# Editing a nanobody against a Streptomyces helicase associated domain protein

Target, a helicase associated domain protein from Streptomyces (possibly a single domain of it): MTKSPRKAQQAFQRGLAALTQWVEREGADRSVPRGHGEPIAVHGEAEPVTVKLGICITNTKTRRDKLTTDQLDALRKLGVGWA

Starting nanobody, numbered sequentially along its chain: EVQLVESGGGLVKPGGSLRLSCAASGFTLSISLMAWFRQAPGKEREFVSKIRSSGSTYYADSVKGRFTISRDNAKNSLYLQMNSLRAEDTAVYYCARRHLGEGDDYGIWGQGTLVTVSS

Predicted structure:
């Protein structure tokens, strides 16, 4: 089932925020554990939203041909090797 | 744009010293695993030294005690201090950033700087 463009962009931005937060805390030289959930603050939400970051990274790689140049650049800056 | 640029190579006599620099742009060097590699003519590229985001350093046996890797986070730069240089240290030296994760996969490389150790 394909997400709408607006929903897909929201999912990407949440994943990117979670990865950024994780990398800034843990460094880029560790692997994100497969089952890791990363809580992030989301504007308009009273509680942190947990992103399943390990799964999110894998799914984003699988669909990398759907990413914009700007999205790939953001991932590359964080050290994502396939970006 | 993510980029690495090496400098500081040159001609030096055996027993001499050189300091290599690697300027990083487009990413934060201090959160990355950064490394130096070298490639002598006709040989495969080989690992020289790395520094982890934690600051922990590692060296190939052939350079231990003679080479020191360091970084300056304010300048977003990586360095390799090379002392007691030998002819076998002659090579093009590259700095590199390892991809996110724990593999030995390096995705960003500089163009290299030539170090020649000769009488």

Every structure and outcome here reflects how a prediction model saw the interface, and none was measured in a laboratory.

## Trial 1: S53M

S53M, in the binder's CDR2, was predicted to impair binding severely. In the starting design, S53 had hydrogen-bonded to the target's loop residue D29 through both its backbone and its side chain. With methionine, the nanobody could not be placed reliably, probably because a long nonpolar side chain cannot stand in for a small hydroxyl beside an aspartate.

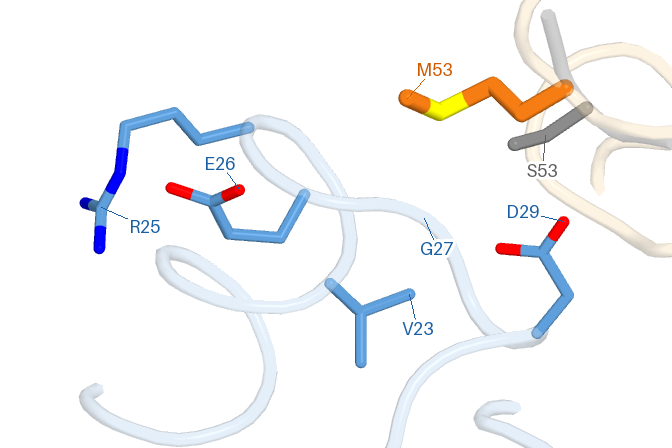
S53M near target V23, R25, E26, G27 and D29, with the old side chain gray, the new one orange and target residues blue. Here and below, any dashes link polar atoms that lie close in one sampled model; the text follows the consensus of the predictions, so the two can differ.

## Trial 2: I31W

With I31W in CDR1, predicted binding was stronger. Isoleucine had rested against target V23. Tryptophan kept that contact and the backbone hydrogen bond with target A28, while also reaching T20, E24 and L78 on the target's helices. Its broad ring seemed to cover a surface that isoleucine was too small to span. The I31W design became the parent sequence.

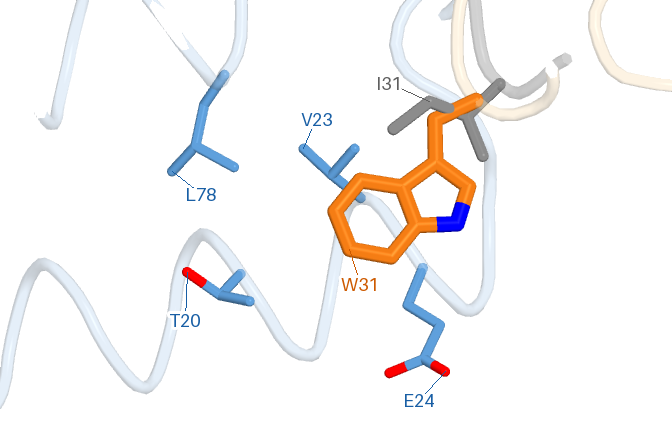
I31W with target T20, V23, E24 and L78.

## Trial 3: G101R

The CDR3 edit G101R made predicted binding far weaker. Glycine had formed a main-chain hydrogen bond with the backbone of target A28, and the arginine variant gave no dependable binding geometry. Where two backbones approach so closely, there may be little room for a side chain.

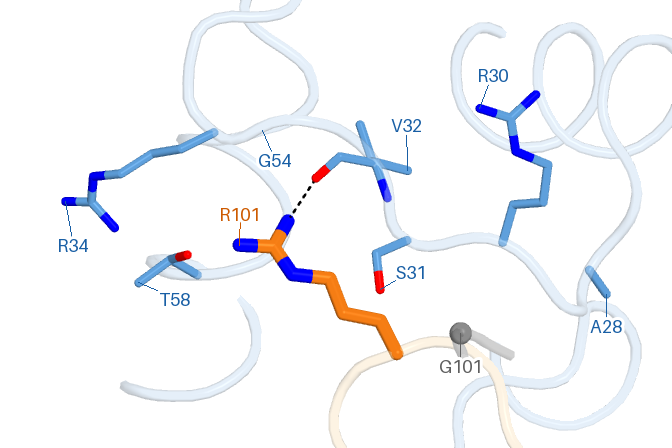
G101R with target A28, R30, S31, V32, R34, G54 and T58.

## Trial 4: L33F

L33F, in CDR1, was predicted to impair binding. Leucine had lain against target D29, whereas phenylalanine only grazed A28 and D29. Binder E102 also lost its backbone hydrogen bond to target S31, suggesting that the rigid ring disturbed how this target loop sat against the nanobody.

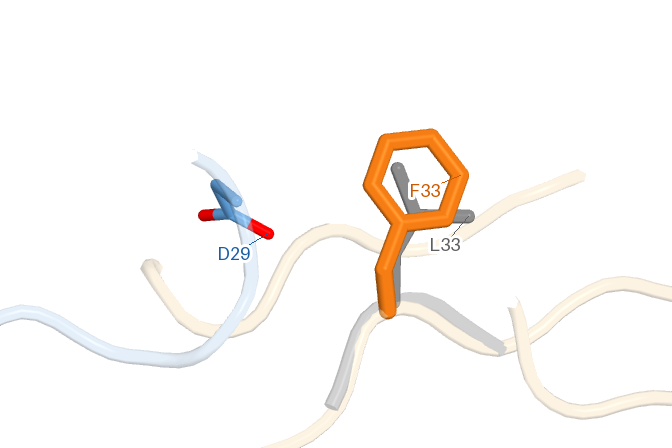
L33F beside target D29.

## Trial 5: R98S

R98S, in CDR3, was predicted to improve binding. Arginine had donated a hydrogen bond to the backbone of target D29, and serine made no lasting contact with the target. Elsewhere, however, binder L100 gained packing against target L19, as did binder E102 against target S31. Removing the bulky arginine may have let CDR3 settle more snugly, outweighing the lost bond. The parent sequence now carried I31W/R98S.

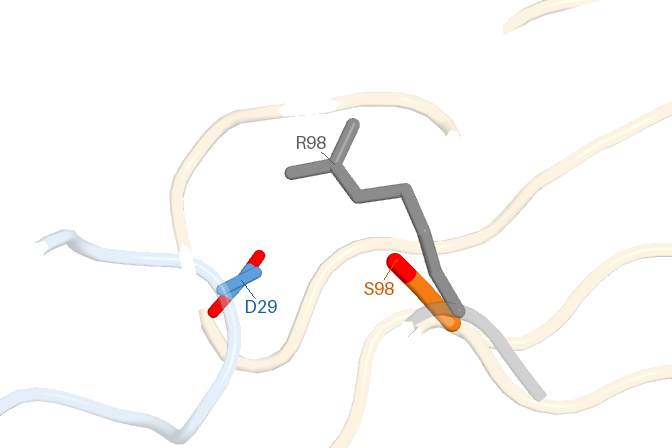
R98S beside target D29.

## Trial 6: L100M

L100M, in CDR3, left predicted binding essentially unchanged. Like leucine, methionine nestled against target L19, A28, G79 and V80 and kept the backbone hydrogen bond with G79. It also touched target L78, with no evident benefit. Either hydrophobic side chain apparently filled this site adequately, and the parent sequence kept leucine.

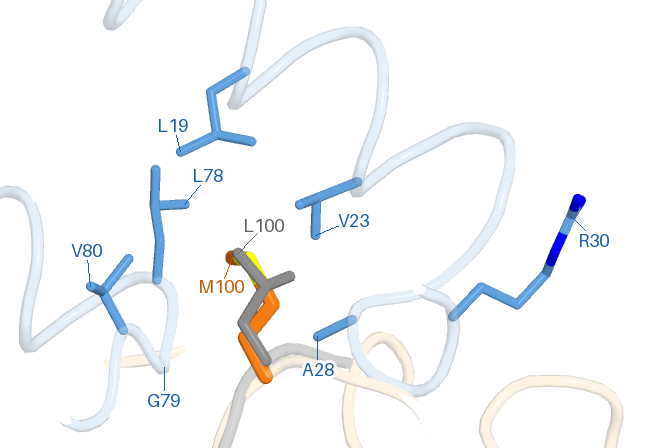
L100M among target L19, V23, A28, R30, L78, G79 and V80.

## Trial 7: L100T

At the same position, L100T weakened predicted binding greatly. Threonine retained target A28 and G79, including the backbone bond, but no longer reached L19 or V80. Binder S53 lost its backbone hydrogen bond to target D29, binder R97 its bond to the backbone of target K77, and binder E102 its packing on target R30. Taken with methionine, this suggested that the site needed hydrophobic reach, which the short, polar threonine lacked.

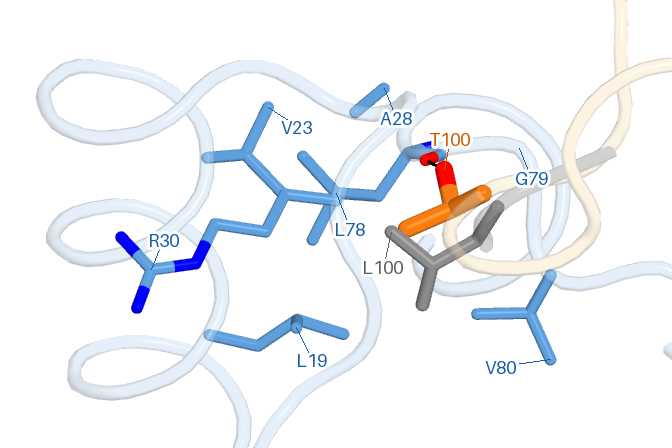
L100T among target L19, V23, A28, R30, L78, G79 and V80.

## Trial 8: G101S

G101S was predicted to impair binding strongly. The backbone hydrogen bond with target A28 gave way to glancing contacts along A28, D29, R30 and S31. Binder W31 also parted from target T20, binder R97 from the backbone of target K77, and binder E102 no longer packed against target S31. Since even serine was costly, this part of CDR3 probably depended on glycine's minimal size or its unusual backbone freedom.

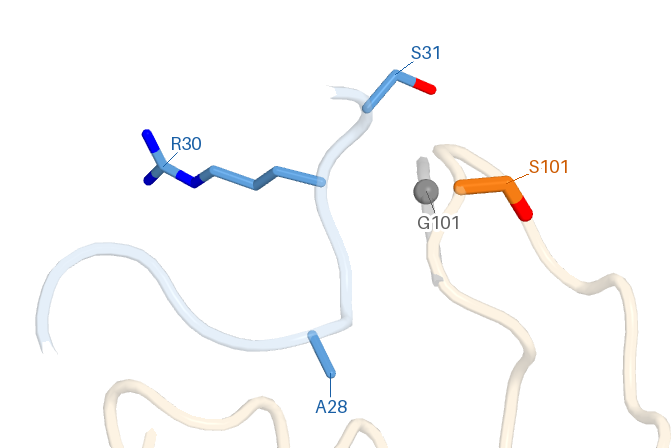
G101S with target A28, R30 and S31.

## Trial 9: F27E

After F27E in CDR1, predicted binding was much weaker. Phenylalanine had leaned on K77 in a target helix. Although glutamate can pair with lysine, no trustworthy model of the complex emerged. The ring may have been needed against the lysine's aliphatic stem, or to support the shape of CDR1.

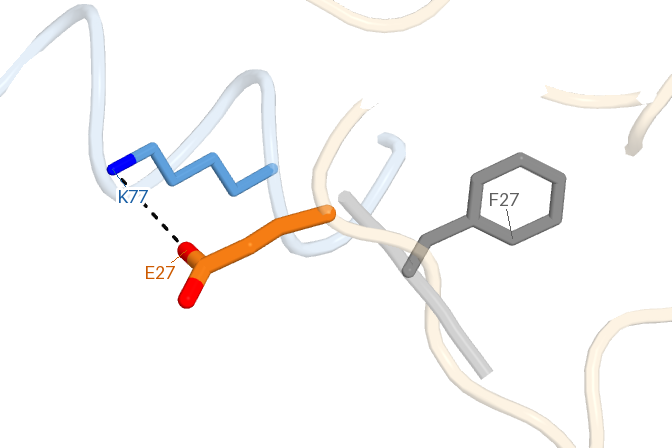
F27E beside target K77.

## Trial 10: E102V

The CDR3 edit E102V sharply weakened predicted binding. Glutamate had lain along target R30 and S31, with its backbone hydrogen-bonded to S31. Valine held no persistent contact, and a new backbone bond from binder G101 to target S31 did not compensate. A short, branched, nonpolar side chain was presumably a poor match for this polar stretch.

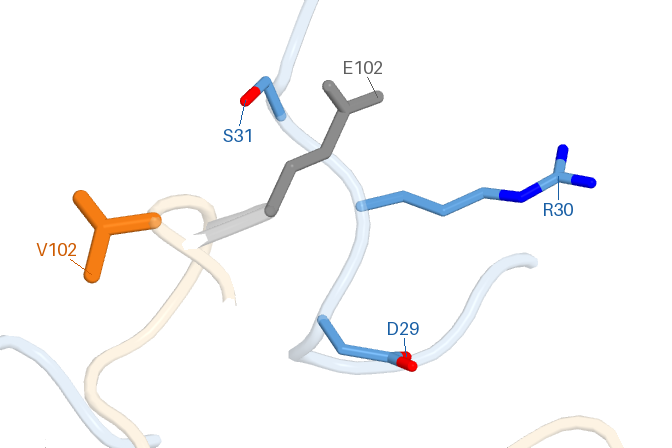
E102V with target D29, R30 and S31.

## Trial 11: E102R

E102R was predicted to impair binding, though less than valine had. Arginine likewise gave up the contacts with target R30 and S31, while binder G101 picked up a backbone bond to S31. A positive charge may be unwelcome near target R30, but the contacts did not explain why arginine cost less than valine.

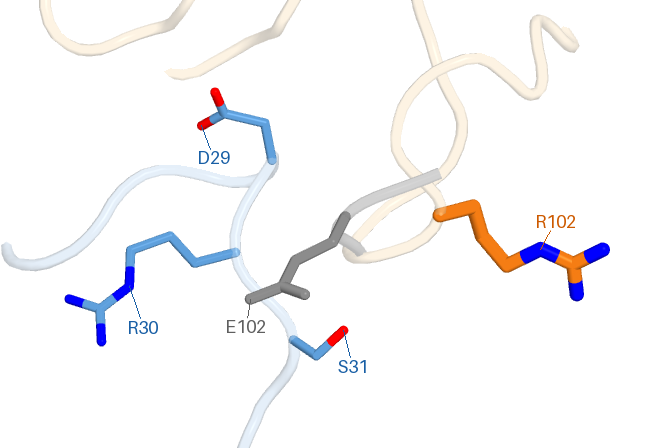
E102R with target D29, R30 and S31.

## Trial 12: L33F

L33F, now made in the parent sequence carrying I31W/R98S, left predicted binding far weaker. Leucine had still been resting on target D29, and this time phenylalanine yielded no credible docked arrangement. Whatever room R98S had freed evidently did not help an aromatic ring at binder position 33.

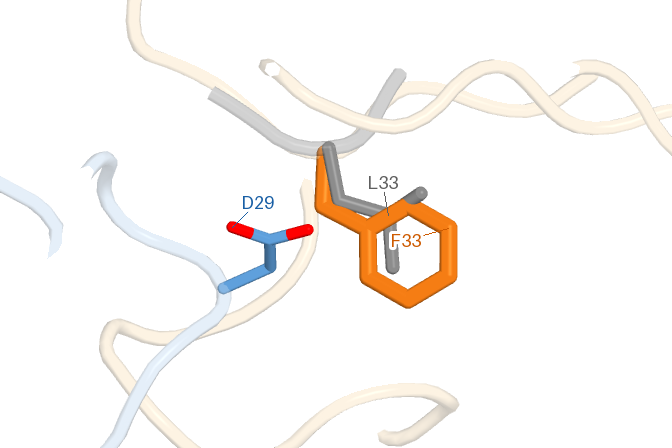
L33F and target D29.

## Trial 13: G101R

G101R, repeated with R98S in place, was again predicted to impair binding severely. Where glycine had paired with the backbone of target A28, arginine left the nanobody's placement uncertain. This agreed with the serine result, and implied that the earlier penalty had not simply come from having binder R98 nearby.

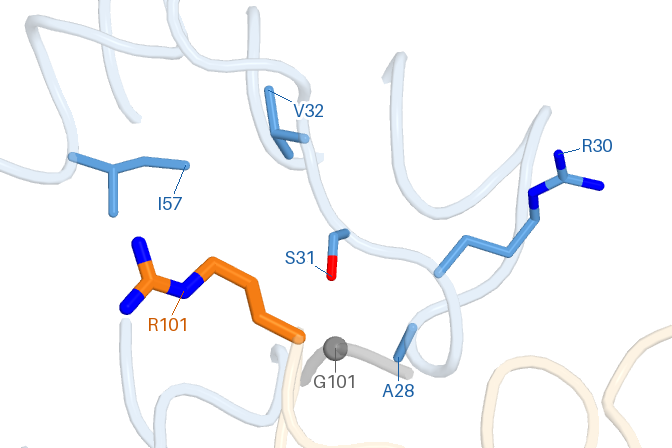
G101R with target A28, R30, S31, V32 and I57.

## Trial 14: L33Y

With L33Y in CDR1, predicted binding fell steeply. Tyrosine lay against target D29 as leucine had, but binder S53 lost its backbone bond to D29, and binder E102 lost its packing on target R30 and its backbone bond to S31. New contacts, from binder L100 to target V23 and binder G101 to target S31, did not offset this. As with phenylalanine, the ring seemed to unsettle its neighbours.

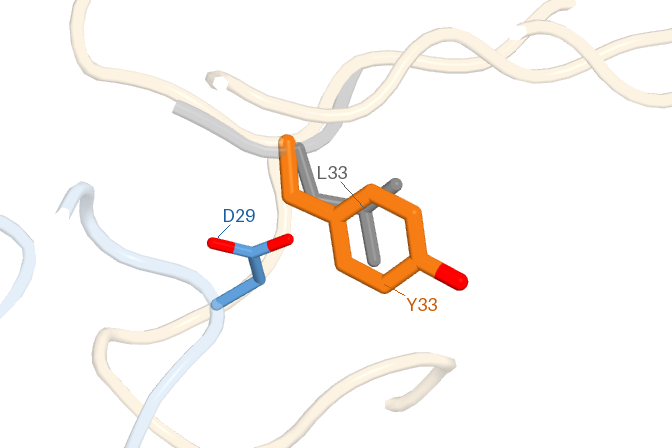
L33Y beside target D29.

## Trial 15: L33E

L33E was predicted to impair binding heavily. Glutamate preserved leucine's contact with target D29 but brought a negative charge close to that aspartate, which probably repelled it. Binder E102 lost its hold on target R30 and S31, while binder G101 gained a backbone hydrogen bond to S31.

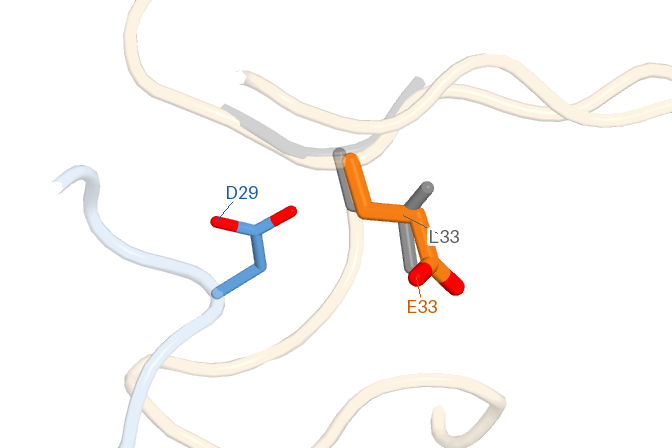
L33E beside target D29.

## Trial 16: E102L

E102L, in CDR3, made predicted binding much weaker. Leucine did not maintain glutamate's contacts with target R30 and S31, and the backbone of binder G101 again bonded to S31 instead. Being longer than valine did not help, which suggested that polarity or charge mattered here.

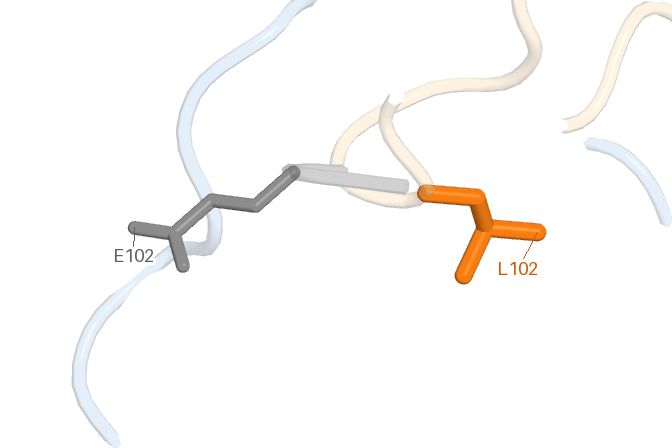
E102L, with the old binder laid onto the new pose and no target residue close enough to draw.

## Trial 17: R52F

The CDR2 edit R52F was predicted to impair binding greatly. Arginine had formed a salt bridge with target D29, whereas phenylalanine merely rested against it, probably leaving the carboxylate partly covered without a countercharge. Binder E102 also came away from target R30 and S31, and binder G101 gained the backbone bond to S31.

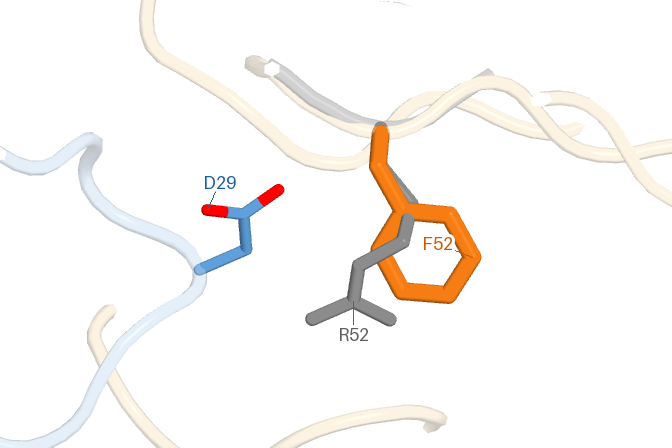
R52F beside target D29.

## Trial 18: H99W

With H99W in CDR3, predicted binding was far weaker. Tryptophan sat against target G81 just as histidine had, so the local contact did not explain the result. Further along the loop, binder E102 lost target R30 and S31 while binder G101 bonded to S31, hinting that the larger ring shifted CDR3.

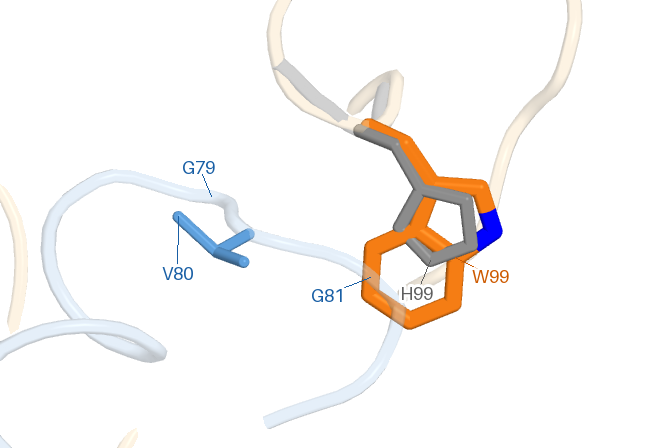
H99W with target G79, V80 and G81.

## The resulting design

The best design carried I31W/R98S. Its predicted binding was far stronger than the starting nanobody's, and its interface was modelled with moderate confidence.

Final sequence: EVQLVESGGGLVKPGGSLRLSCAASGFTLSWSLMAWFRQAPGKEREFVSKIRSSGSTYYADSVKGRFTISRDNAKNSLYLQMNSLRAEDTAVYYCARSHLGEGDDYGIWGQGTLVTVSS

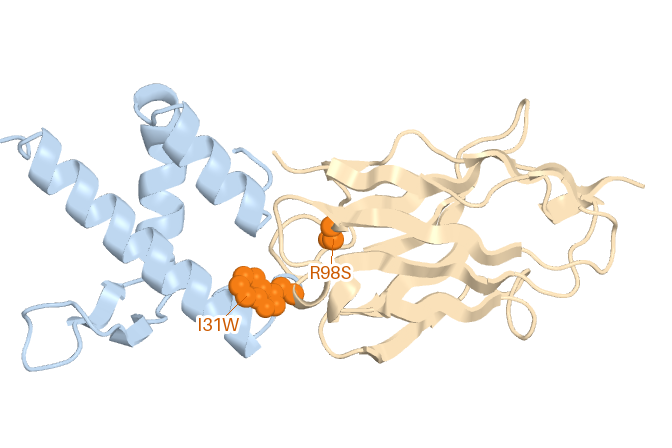
The whole final complex, with the target pale blue, the binder pale orange and the I31W/R98S side chains as orange spheres.

## What the predictions favor

Against this target, the predictions favored hydrophobic bulk where the binder met the helices. Binder W31 covered target T20, V23, E24 and L78, and leucine or methionine at binder position 100 reached target L19 and the loop residue V80. Binder F27 and framework V2 lay against target K77, while binder R97 bonded to the backbone of R76 and K77, although V2 and R97 were never varied.

Along the target loop from A28 to S31, they favored a close fit and polar partners. Target D29 was best served by the binder's positive R52, small hydroxyl-bearing S53 and aliphatic L33. In CDR3, the preferred residues were glycine at 101 against target A28, glutamate at 102 along target R30 and S31, histidine at 99 against target G81, and a small serine at 98, even without a steady contact of its own.

The binder changes to avoid, on these predictions, were aromatic or acidic residues at 33, a side chain at 101, a short polar residue at 100, and nonpolar or positive residues at 102, along with F27E, R52F, S53M and H99W.